The surface we are looking at belongs to bacterial Peptidase E. It is made mostly of loops, with a few helix and strand residues, and it mixes hydrophobic side chains with polar and charged ones. Covering it is a 73-residue minibinder that meets the target mainly through its strands.

The target's sequence is: MKLLLFSNSTNAGEEYLTYPLPHIKNFLINQKCDKIAFIPYAAVTFSYDEYEAKVNKSFSTIGLKVRSVHHETDPITFIEKADIIVVGGGNTFHLLKSIYENNLIEAVREKVKNGTPYIGWSAGSNMACPTICTTNDMPIVQPPSFEAFNLIPFQINPHYLDANPDGHAGETREQRILEFLAANPTKHVLGLREGCWLLVEDNRIVLKGKKTARMFTYKTSAIEIEPEHNINF

Our starting binder is: MFTVTIQTTKFIHYPTKDGGYLVIVIYIDKDGEIRYKADYYYLDDDGGFILEQSFHIEEEEIEYFKDKYNVIR

Computed backbone of the complex, before any changes:
């Protein structure tokens, strides 16, 4: 399997997809890139056509072009013929519901397991997890299941934020993750900080970026994983 | 305002004047008690809403949080 899973699309003060694009280019350097399938279903506040155009504006800067599955009357066959699969950010609940409605769970899962590269950011990284239960996204629709593509053996919390040192009145990301683990004690959650991503090559999962990621396990002190280190289970 | 129910948990979504959402979450805890959260979401660069702030609240505090986050009335 080959996956590239970004915490976020865009760092503060940068244009859309600026930091992911060089790493996407390197990830795909020896790949056939003729049919890049884009799954736009995380889009809520703009159309799928607008999302496709936004992604292509960025992808064109590295000589790539995507085609969104929403154009296809048979999205399953489109996915089965894809050279690359790209899943965009937005709302993870809307994304998952639409994936189920288009019957794409098994098509994407099998395609990626057979070696087709997968690229996701934000909600697209959540989709690679066993479930979407560790998203930070607003629950706006009910999917028929929380089960996602299950391509990696742990959960990602994208946009992971450390506690505010100046005394924040509300619940932290860490507290919310620990609540999830109390209800799901056999699971693991990776707090993936913005500007960081995971590179998956077969059985190896490596943290990339300039920050550590925080690994949470039930009833165990959380640990910081350094960039360029493997995430082991 | 709109409402979504996922499993037995109810999510009441209130748009805020700054373009975000305040979501009141009503759920049943492990002891069978009805519990409430106030969650605030901001708009991100992918056009999605991402949790910024979450509070465990009492039912009578709901109007306080709607005022705090400037919910559109």
């Amino acid at each position: 399997m080959k996956l590239l899973l970004f915490s976020n699309s865009t760092n503060a003060g940068e244009e859309y997809l600026t930091y992911p694009l060089p790493h996407i280019k390197n990830f795909l350097i020896n790949q056939k890139c003729d049919k890049i399938a884009f799954i736009p279903y995380a889009a809520v506040t703009f159309s799928y056509d607008e999302y496709e155009a936004k992604v292509n504006k960025s992808f064109s800067t590295i000589g790539l072009k995507v085609r969104s599955v929403h154009h296809e009357t048979d999205p399953i066959t489109f996915i089965e013929k894809a050279d690359i699969i790209v899943v965009g950010g937005g709302n993870t609940f809307h994304l998952l519901k639409s994936i189920y409605e288009n019957n794409l769970i098994e098509a994407v899962r099998e395609k990626v397991k057979n070696g087709t590269p997968y690229i996701g950011w934000s909600a697209g990284s959540n989709m690679a997890c066993p479930t979407i239960c560790t998203t930070n996204d607003m629950p706006i629709v009910q999917p028929p299941s929380f089960e996602a593509f299950n391509l990696i053996p742990f959960q990602i919390n994208p946009h992971y934020l450390d506690a505010n040192p100046d005394g924040h009145a509300g619940e932290t990301r860490e507290q919310r993750i620990l609540e999830f683990l109390a209800a799901n004690p056999t699971k693991h959650v990776l707090g993936l900080r913005e500007g960081c991503w995971l590179l998956v090559e077969d059985n190896r999962i490596v943290l990339k970026g300039k920050k550590t990621a925080r690994m949470f396990t039930y009833k165990t002190s959380a640990i910081e994983i350094e960039p360029e280190h493997n995430i082991n289970f | 305002m709109f409402t979504v129910t996922i499993q037995t948990t109810k999510f009441i979504h209130y748009p805020t004047k700054d373009g975000g959402y305040l979501v009141i979450v009503i759920y049943i805890d492990k002891d069978g008690e009805i519990r409430y959260k106030a969650d605030y979401y901001y708009l991100d660069d992918d056009g999605g809403f991402i949790l910024e702030q979450s509070f465990h609240i009492e039912e009578e505090e709901i109007e306080y949080f709607k005022d705090k986050y400037n919910v559109i009335r």

Every structure and outcome here is computed rather than measured, so whatever we conclude about binding is a prediction. Each step makes one replacement in the running best and is compared with it.

## Step 1: D39W

We begin on the binder's fourth strand with D39W, which scores far above the starting design. The aspartate only grazes the target's Arg176, whereas the tryptophan lies against both that arginine and the target's Pro139. A broad aromatic ring suits proline rings and arginine side chains, so filling the space between them probably explains the gain, even though binder Asp45 loses a backbone hydrogen bond to target Lys54. We carry D39W forward.

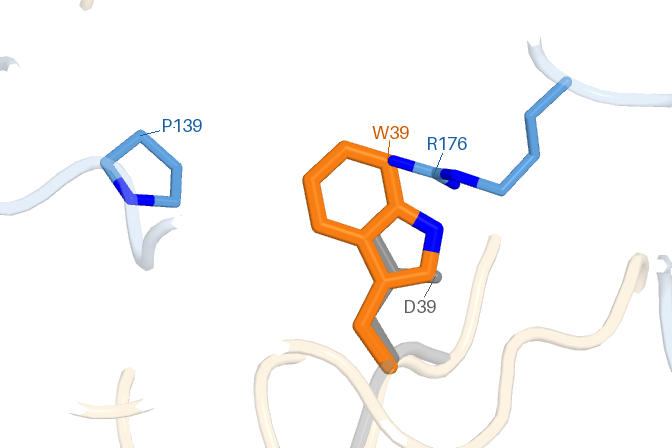
D39W is shown with the old side chain in gray, the new one in orange, and target Pro139 and Arg176 in blue. In every panel, a dashed line is a polar contact in that particular model; the text follows the consensus of the predictions, so the two can differ.

## Step 2: T16V

T16V, on the second strand, scores about level with the running best. Neither threonine nor valine keeps a contact with the target, so exchanging a hydroxyl for a methyl group seems to matter little. We keep the threonine.

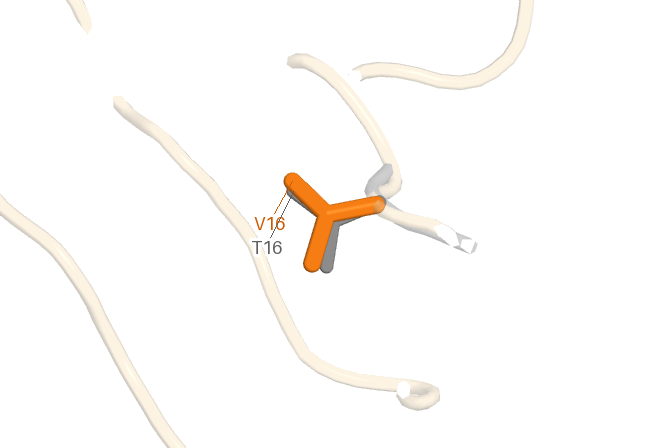
T16V is shown with no target residue near enough to draw.

## Step 3: V23F

On the third strand, V23F is predicted to be very harmful. The valine rests against the target's Met138, and with phenylalanine the binder can no longer be placed with confidence. The ring may be too large for this spot, but we have no reliable contacts to confirm that. Valine stays.

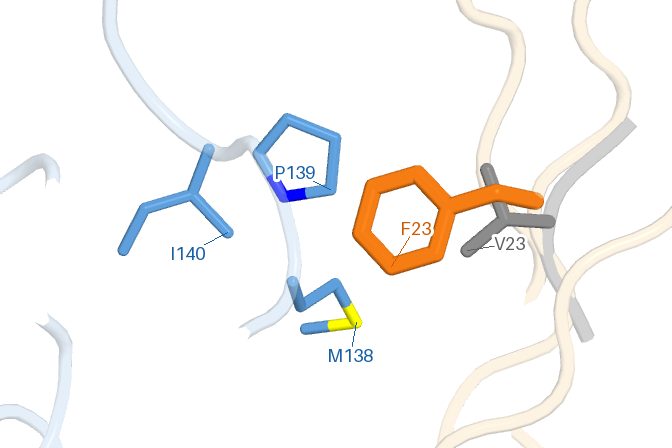
The V23F variant is laid onto the earlier pose, beside target Met138, Pro139 and Ile140.

## Step 4: V4L

V4L adds one carbon to a side chain on the first strand, and it scores far below the running best. Leucine touches target Ile140 and Val141 just as valine does, so its own contacts do not explain the drop. Elsewhere, binder Ile6 loses target Pro139, while binder Asp45 regains its bond to target Lys54. Perhaps the longer side chain nudges the strand out of position. We keep valine.

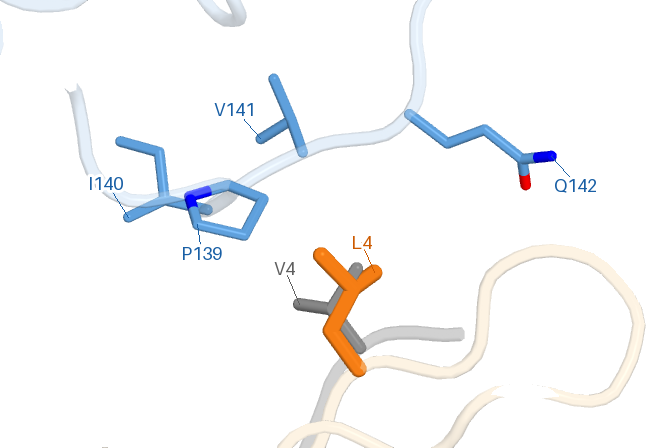
V4L is shown with target Pro139, Ile140, Val141 and Gln142.

## Step 5: Y41G

Removing a fourth-strand side chain with Y41G is predicted to be strongly harmful. The tyrosine covers target Asp137 and Met138, and glycine holds on to neither. Other contacts rearrange too, with binder Gly47 losing its backbone hydrogen bond to target Thr45. The missing ring is the likely cause, and glycine may also loosen the strand. The tyrosine remains.

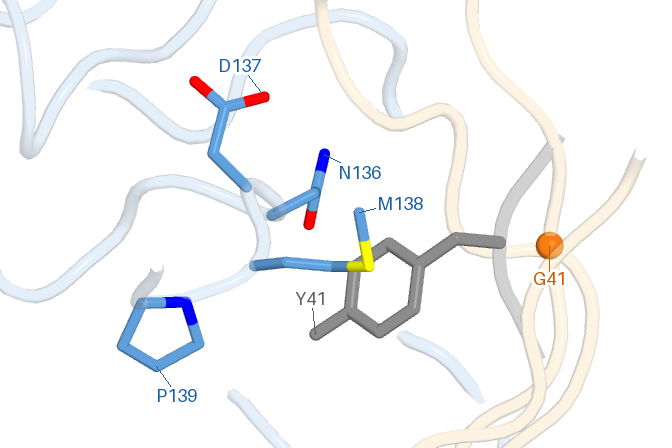
Y41G appears beside target Asn136, Asp137, Met138 and Pro139.

## Step 6: D46N

Now to the loop between the fourth and fifth strands, where D46N scores far below the running best. The aspartate hydrogen-bonds to target Ser9, Tyr16 and Trp121 and sits against Gly89. Asparagine trades all this for a hydrogen bond to target Lys54, and binder Phe49 loses its backbone pairing with target Met138.

Why might so similar a shape fare so differently? Serine, tyrosine and tryptophan can all donate hydrogen bonds, and a charged carboxylate probably satisfies that cluster better than a neutral amide can. We keep the aspartate.

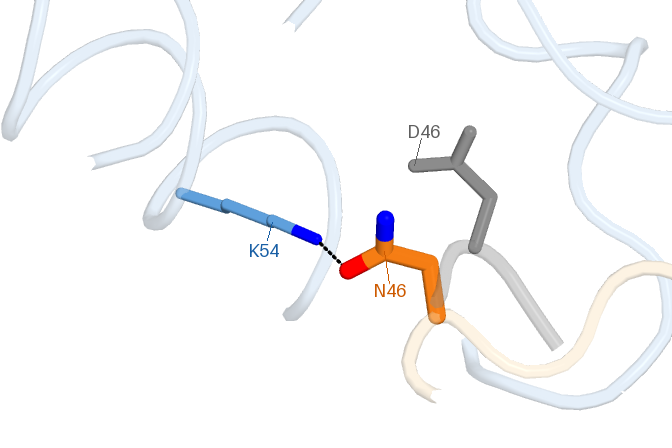
D46N is shown near target Lys54, with the old binder laid onto the new pose.

## Step 7: F11L

The prediction for F11L, on the second strand, is that it is very harmful. Phenylalanine reaches the target's Pro139, while leucine makes no lasting contact, and binder Ile6 loses that proline as well. This suggests that being hydrophobic is not enough here, and that the ring's reach or flat face matters. The replacement is dropped.

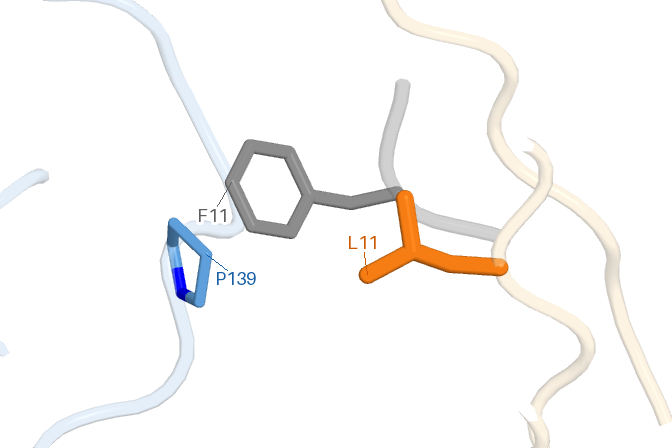
F11L is shown with target Pro139.

## Step 8: F11W

F11W puts a larger ring system at the same position and scores far below the running best. In place of phenylalanine's contact with target Pro139, we get a complex whose arrangement is uncertain. Excess bulk is a plausible reason, though only an inference. Phenylalanine stays.

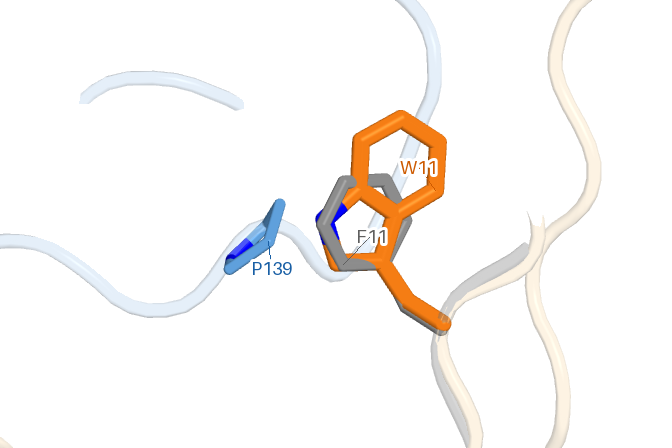
The F11W variant is superimposed on the earlier pose, next to target Pro139.

## Step 9: D45S

Back in the loop after the fourth strand, D45S is predicted to be harmless, with no clear gain. Serine leans on the target's Thr10 as aspartate does, so this contact apparently needs no negative charge. Notice the contrast with the binder's neighbouring Asp46. The running best is unchanged.

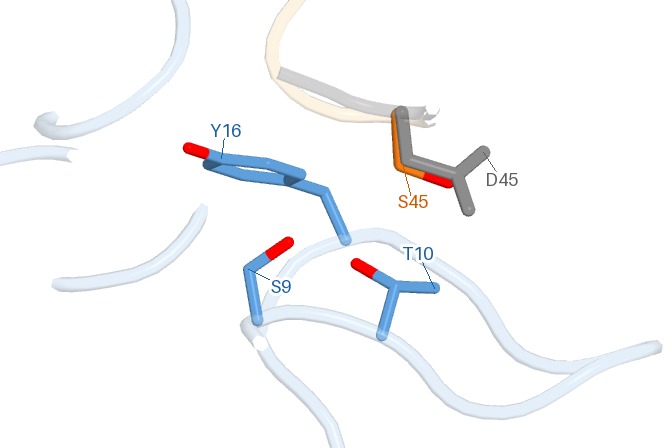
D45S is shown with target Ser9, Thr10 and Tyr16.

## Step 10: T8G

T8G, in the loop after the first strand, is predicted to be helpful. Neither residue has a persistent contact with the target, so direct contacts do not explain the improvement. Glycine allows backbone angles that threonine disfavors, which might ease the turn. T8G joins D39W in the running best.

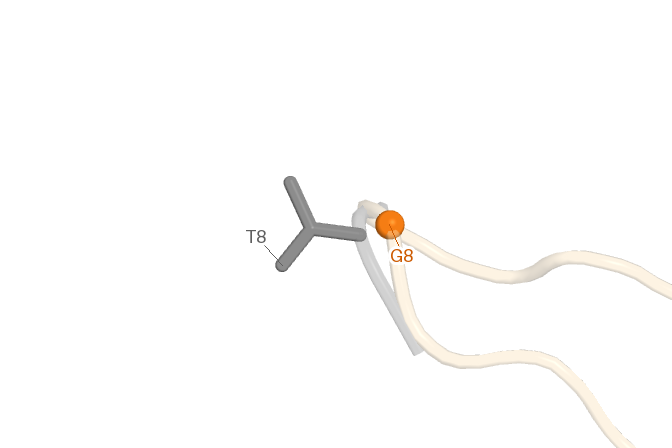
T8G is shown without target residues, as none lies close enough.

## Step 11: G47T

At the start of the fifth strand, G47T scores far below the new running best. The glycine's backbone hydrogen-bonds to target Thr45. Threonine loses that bond and merely brushes target Gly90 and His159, while farther away binder Ile6 loses target Pro139 and Val141. A branched side chain may keep the backbone from approaching closely and so shift the binder. We keep glycine.

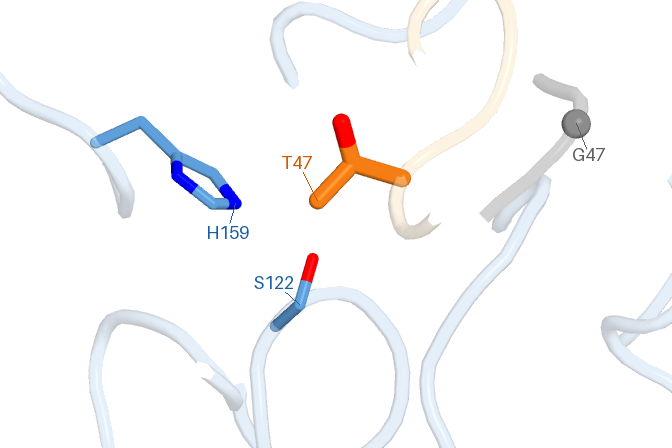
G47T is shown with target Ser122 and His159, the old binder overlaid on the new pose.

## Step 12: V4Y

We return to the first strand for V4Y, which is predicted to be very harmful. In the running best, the valine touches target Ile140, but tyrosine finds no stable partner. Binder Phe2 also loses Ile140, and binder Ile6 loses target Pro139 and Val141. New hydrogen bonds elsewhere do not compensate. Together with the leucine result, this suggests that the position needs a compact side chain, and valine remains.

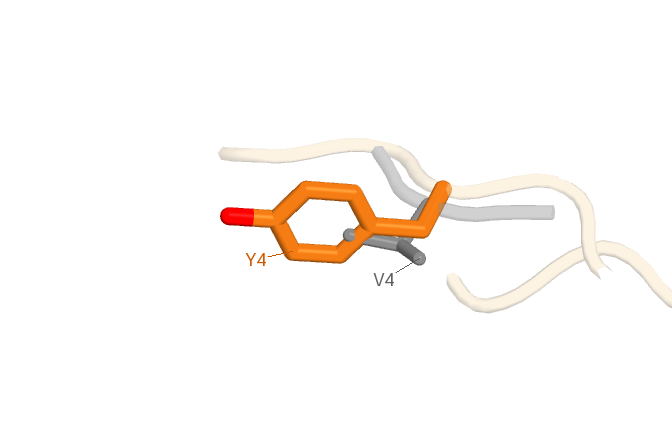
V4Y is shown with the old binder laid onto the new pose and no target residue within drawing distance.

## Step 13: E52V

E52V, on the fifth strand, scores about the same as the running best. Neither side chain engages the target consistently. Small changes elsewhere go both ways: binder Ile50 gains a contact with target Asn136, for example, while binder Ser54 loses its hydrogen bond to target Arg176. The glutamate looks dispensable, but we leave it in place.

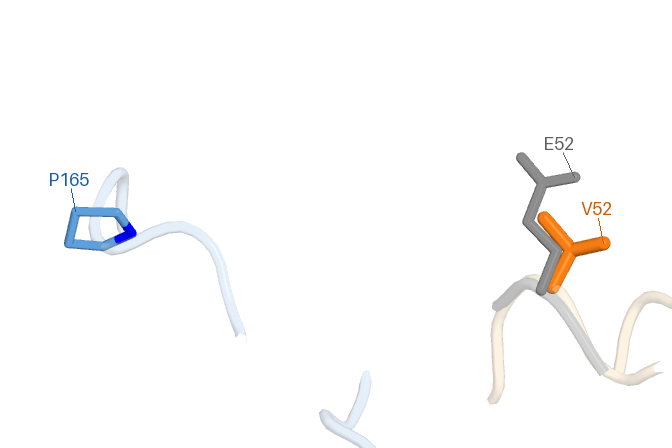
E52V is shown near target Pro165.

## Step 14: I6H

With I6H on the first strand, the design scores far below the running best. Isoleucine nestles among target Pro139, Val141, Gln142 and Phe146, and histidine maintains none of these contacts. Binder Phe2 and Val4 also come away from target Ile140, although some contacts form elsewhere. A flat, polar ring seems a poor match for this largely hydrophobic patch, so isoleucine stays.

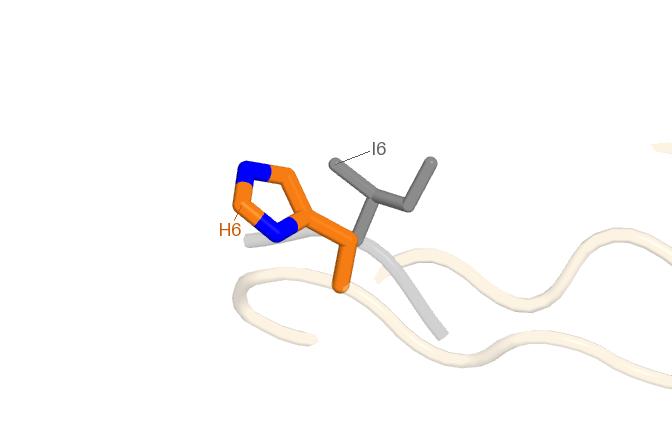
I6H is shown with the old binder placed on the new pose and no target residue close enough to include.

## Step 15: E52Y

E52Y, again on the fifth strand, is predicted to be harmless but no more. Where glutamate has no regular partner, tyrosine lies against target Pro165 and hydrogen-bonds to Asp166. So extra contacts need not improve a design, and these do not tell us why they bring no benefit. We keep the running best.

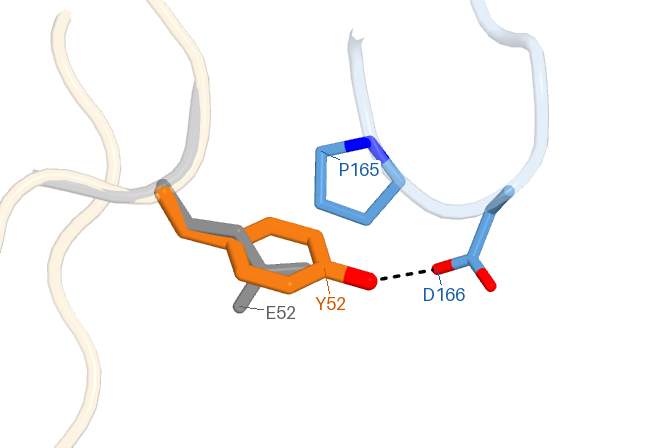
E52Y is shown with target Pro165 and Asp166.

## Step 16: H13F

On the second strand, H13F is predicted to be strongly harmful. Histidine touches target Met138 and hydrogen-bonds to the backbone of Pro139. Phenylalanine does neither, and the binder's first strand loses contacts with target Pro139 and Ile140. Lacking ring nitrogens, phenylalanine cannot make that hydrogen bond, which probably helps align the binder on this target loop. Histidine is retained.

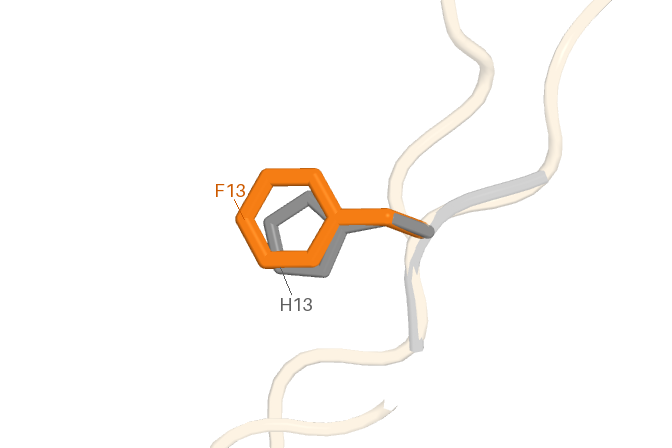
H13F is shown with the old binder overlaid on the new pose and no target residue near enough to draw.

## Step 17: F11Y

F11Y, also on the second strand, scores on a par with the running best. Tyrosine preserves phenylalanine's contact with target Pro139. Set beside leucine and tryptophan, it suggests that a single six-membered aromatic ring is what fits, with or without a hydroxyl. We keep phenylalanine.

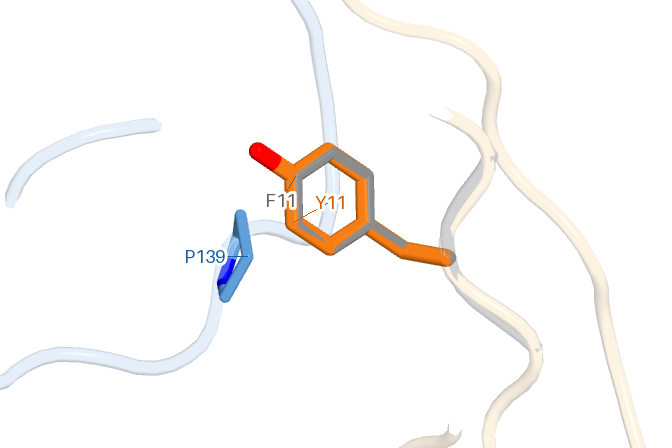
F11Y is shown beside target Pro139.

## What this target wants

The best design overall is T8G/D39W, which scores far above the start and has a confidently predicted interface.

Its sequence is: MFTVTIQGTKFIHYPTKDGGYLVIVIYIDKDGEIRYKAWYYYLDDDGGFILEQSFHIEEEEIEYFKDKYNVIR

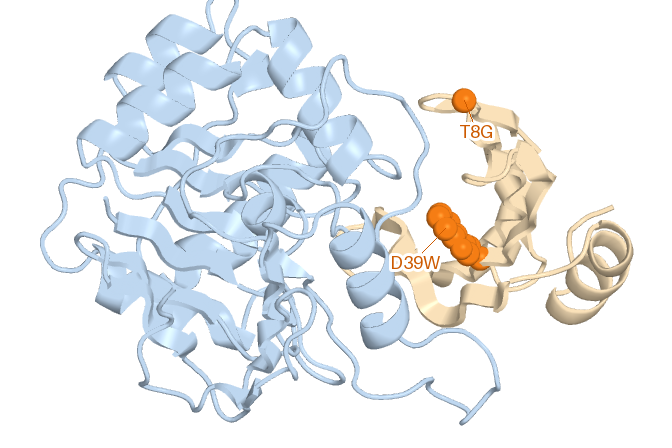
The whole final complex is shown with the target in pale blue, the binder in pale orange and the T8G/D39W replacements as orange spheres.

The predictions favor a binder that fits closely around the target's hydrophobic loop from Met138 to Val141. On the binder, that means a compact valine at 4, isoleucine at 6, phenylalanine or tyrosine at 11, a small hydrophobic side chain at 23 and tyrosine at 41. Tryptophan at 39, spanning target Pro139 and Arg176, brings the largest predicted gain, and glycine at 8 helps for less evident reasons.

They also favor well-matched polar groups: binder His13 bonding to the target's backbone, binder Asp46 among the target's hydrogen-bond donors, and binder Gly47 bringing its backbone to target Thr45. In the model, binder Phe49, Leu51 and Ser54 add backbone pairing, and binder Lys37 forms a salt bridge with target Glu179, though no step tests these positions.

Binder positions 16, 45 and 52 tolerate the replacements tried, without benefit. What the predictions tell us to avoid is extra bulk at 4, 23 or 47, leucine or tryptophan at 11, a polar ring at 6, stripping the side chain from 41, and look-alike replacements that change the hydrogen bonding at 13 or 46.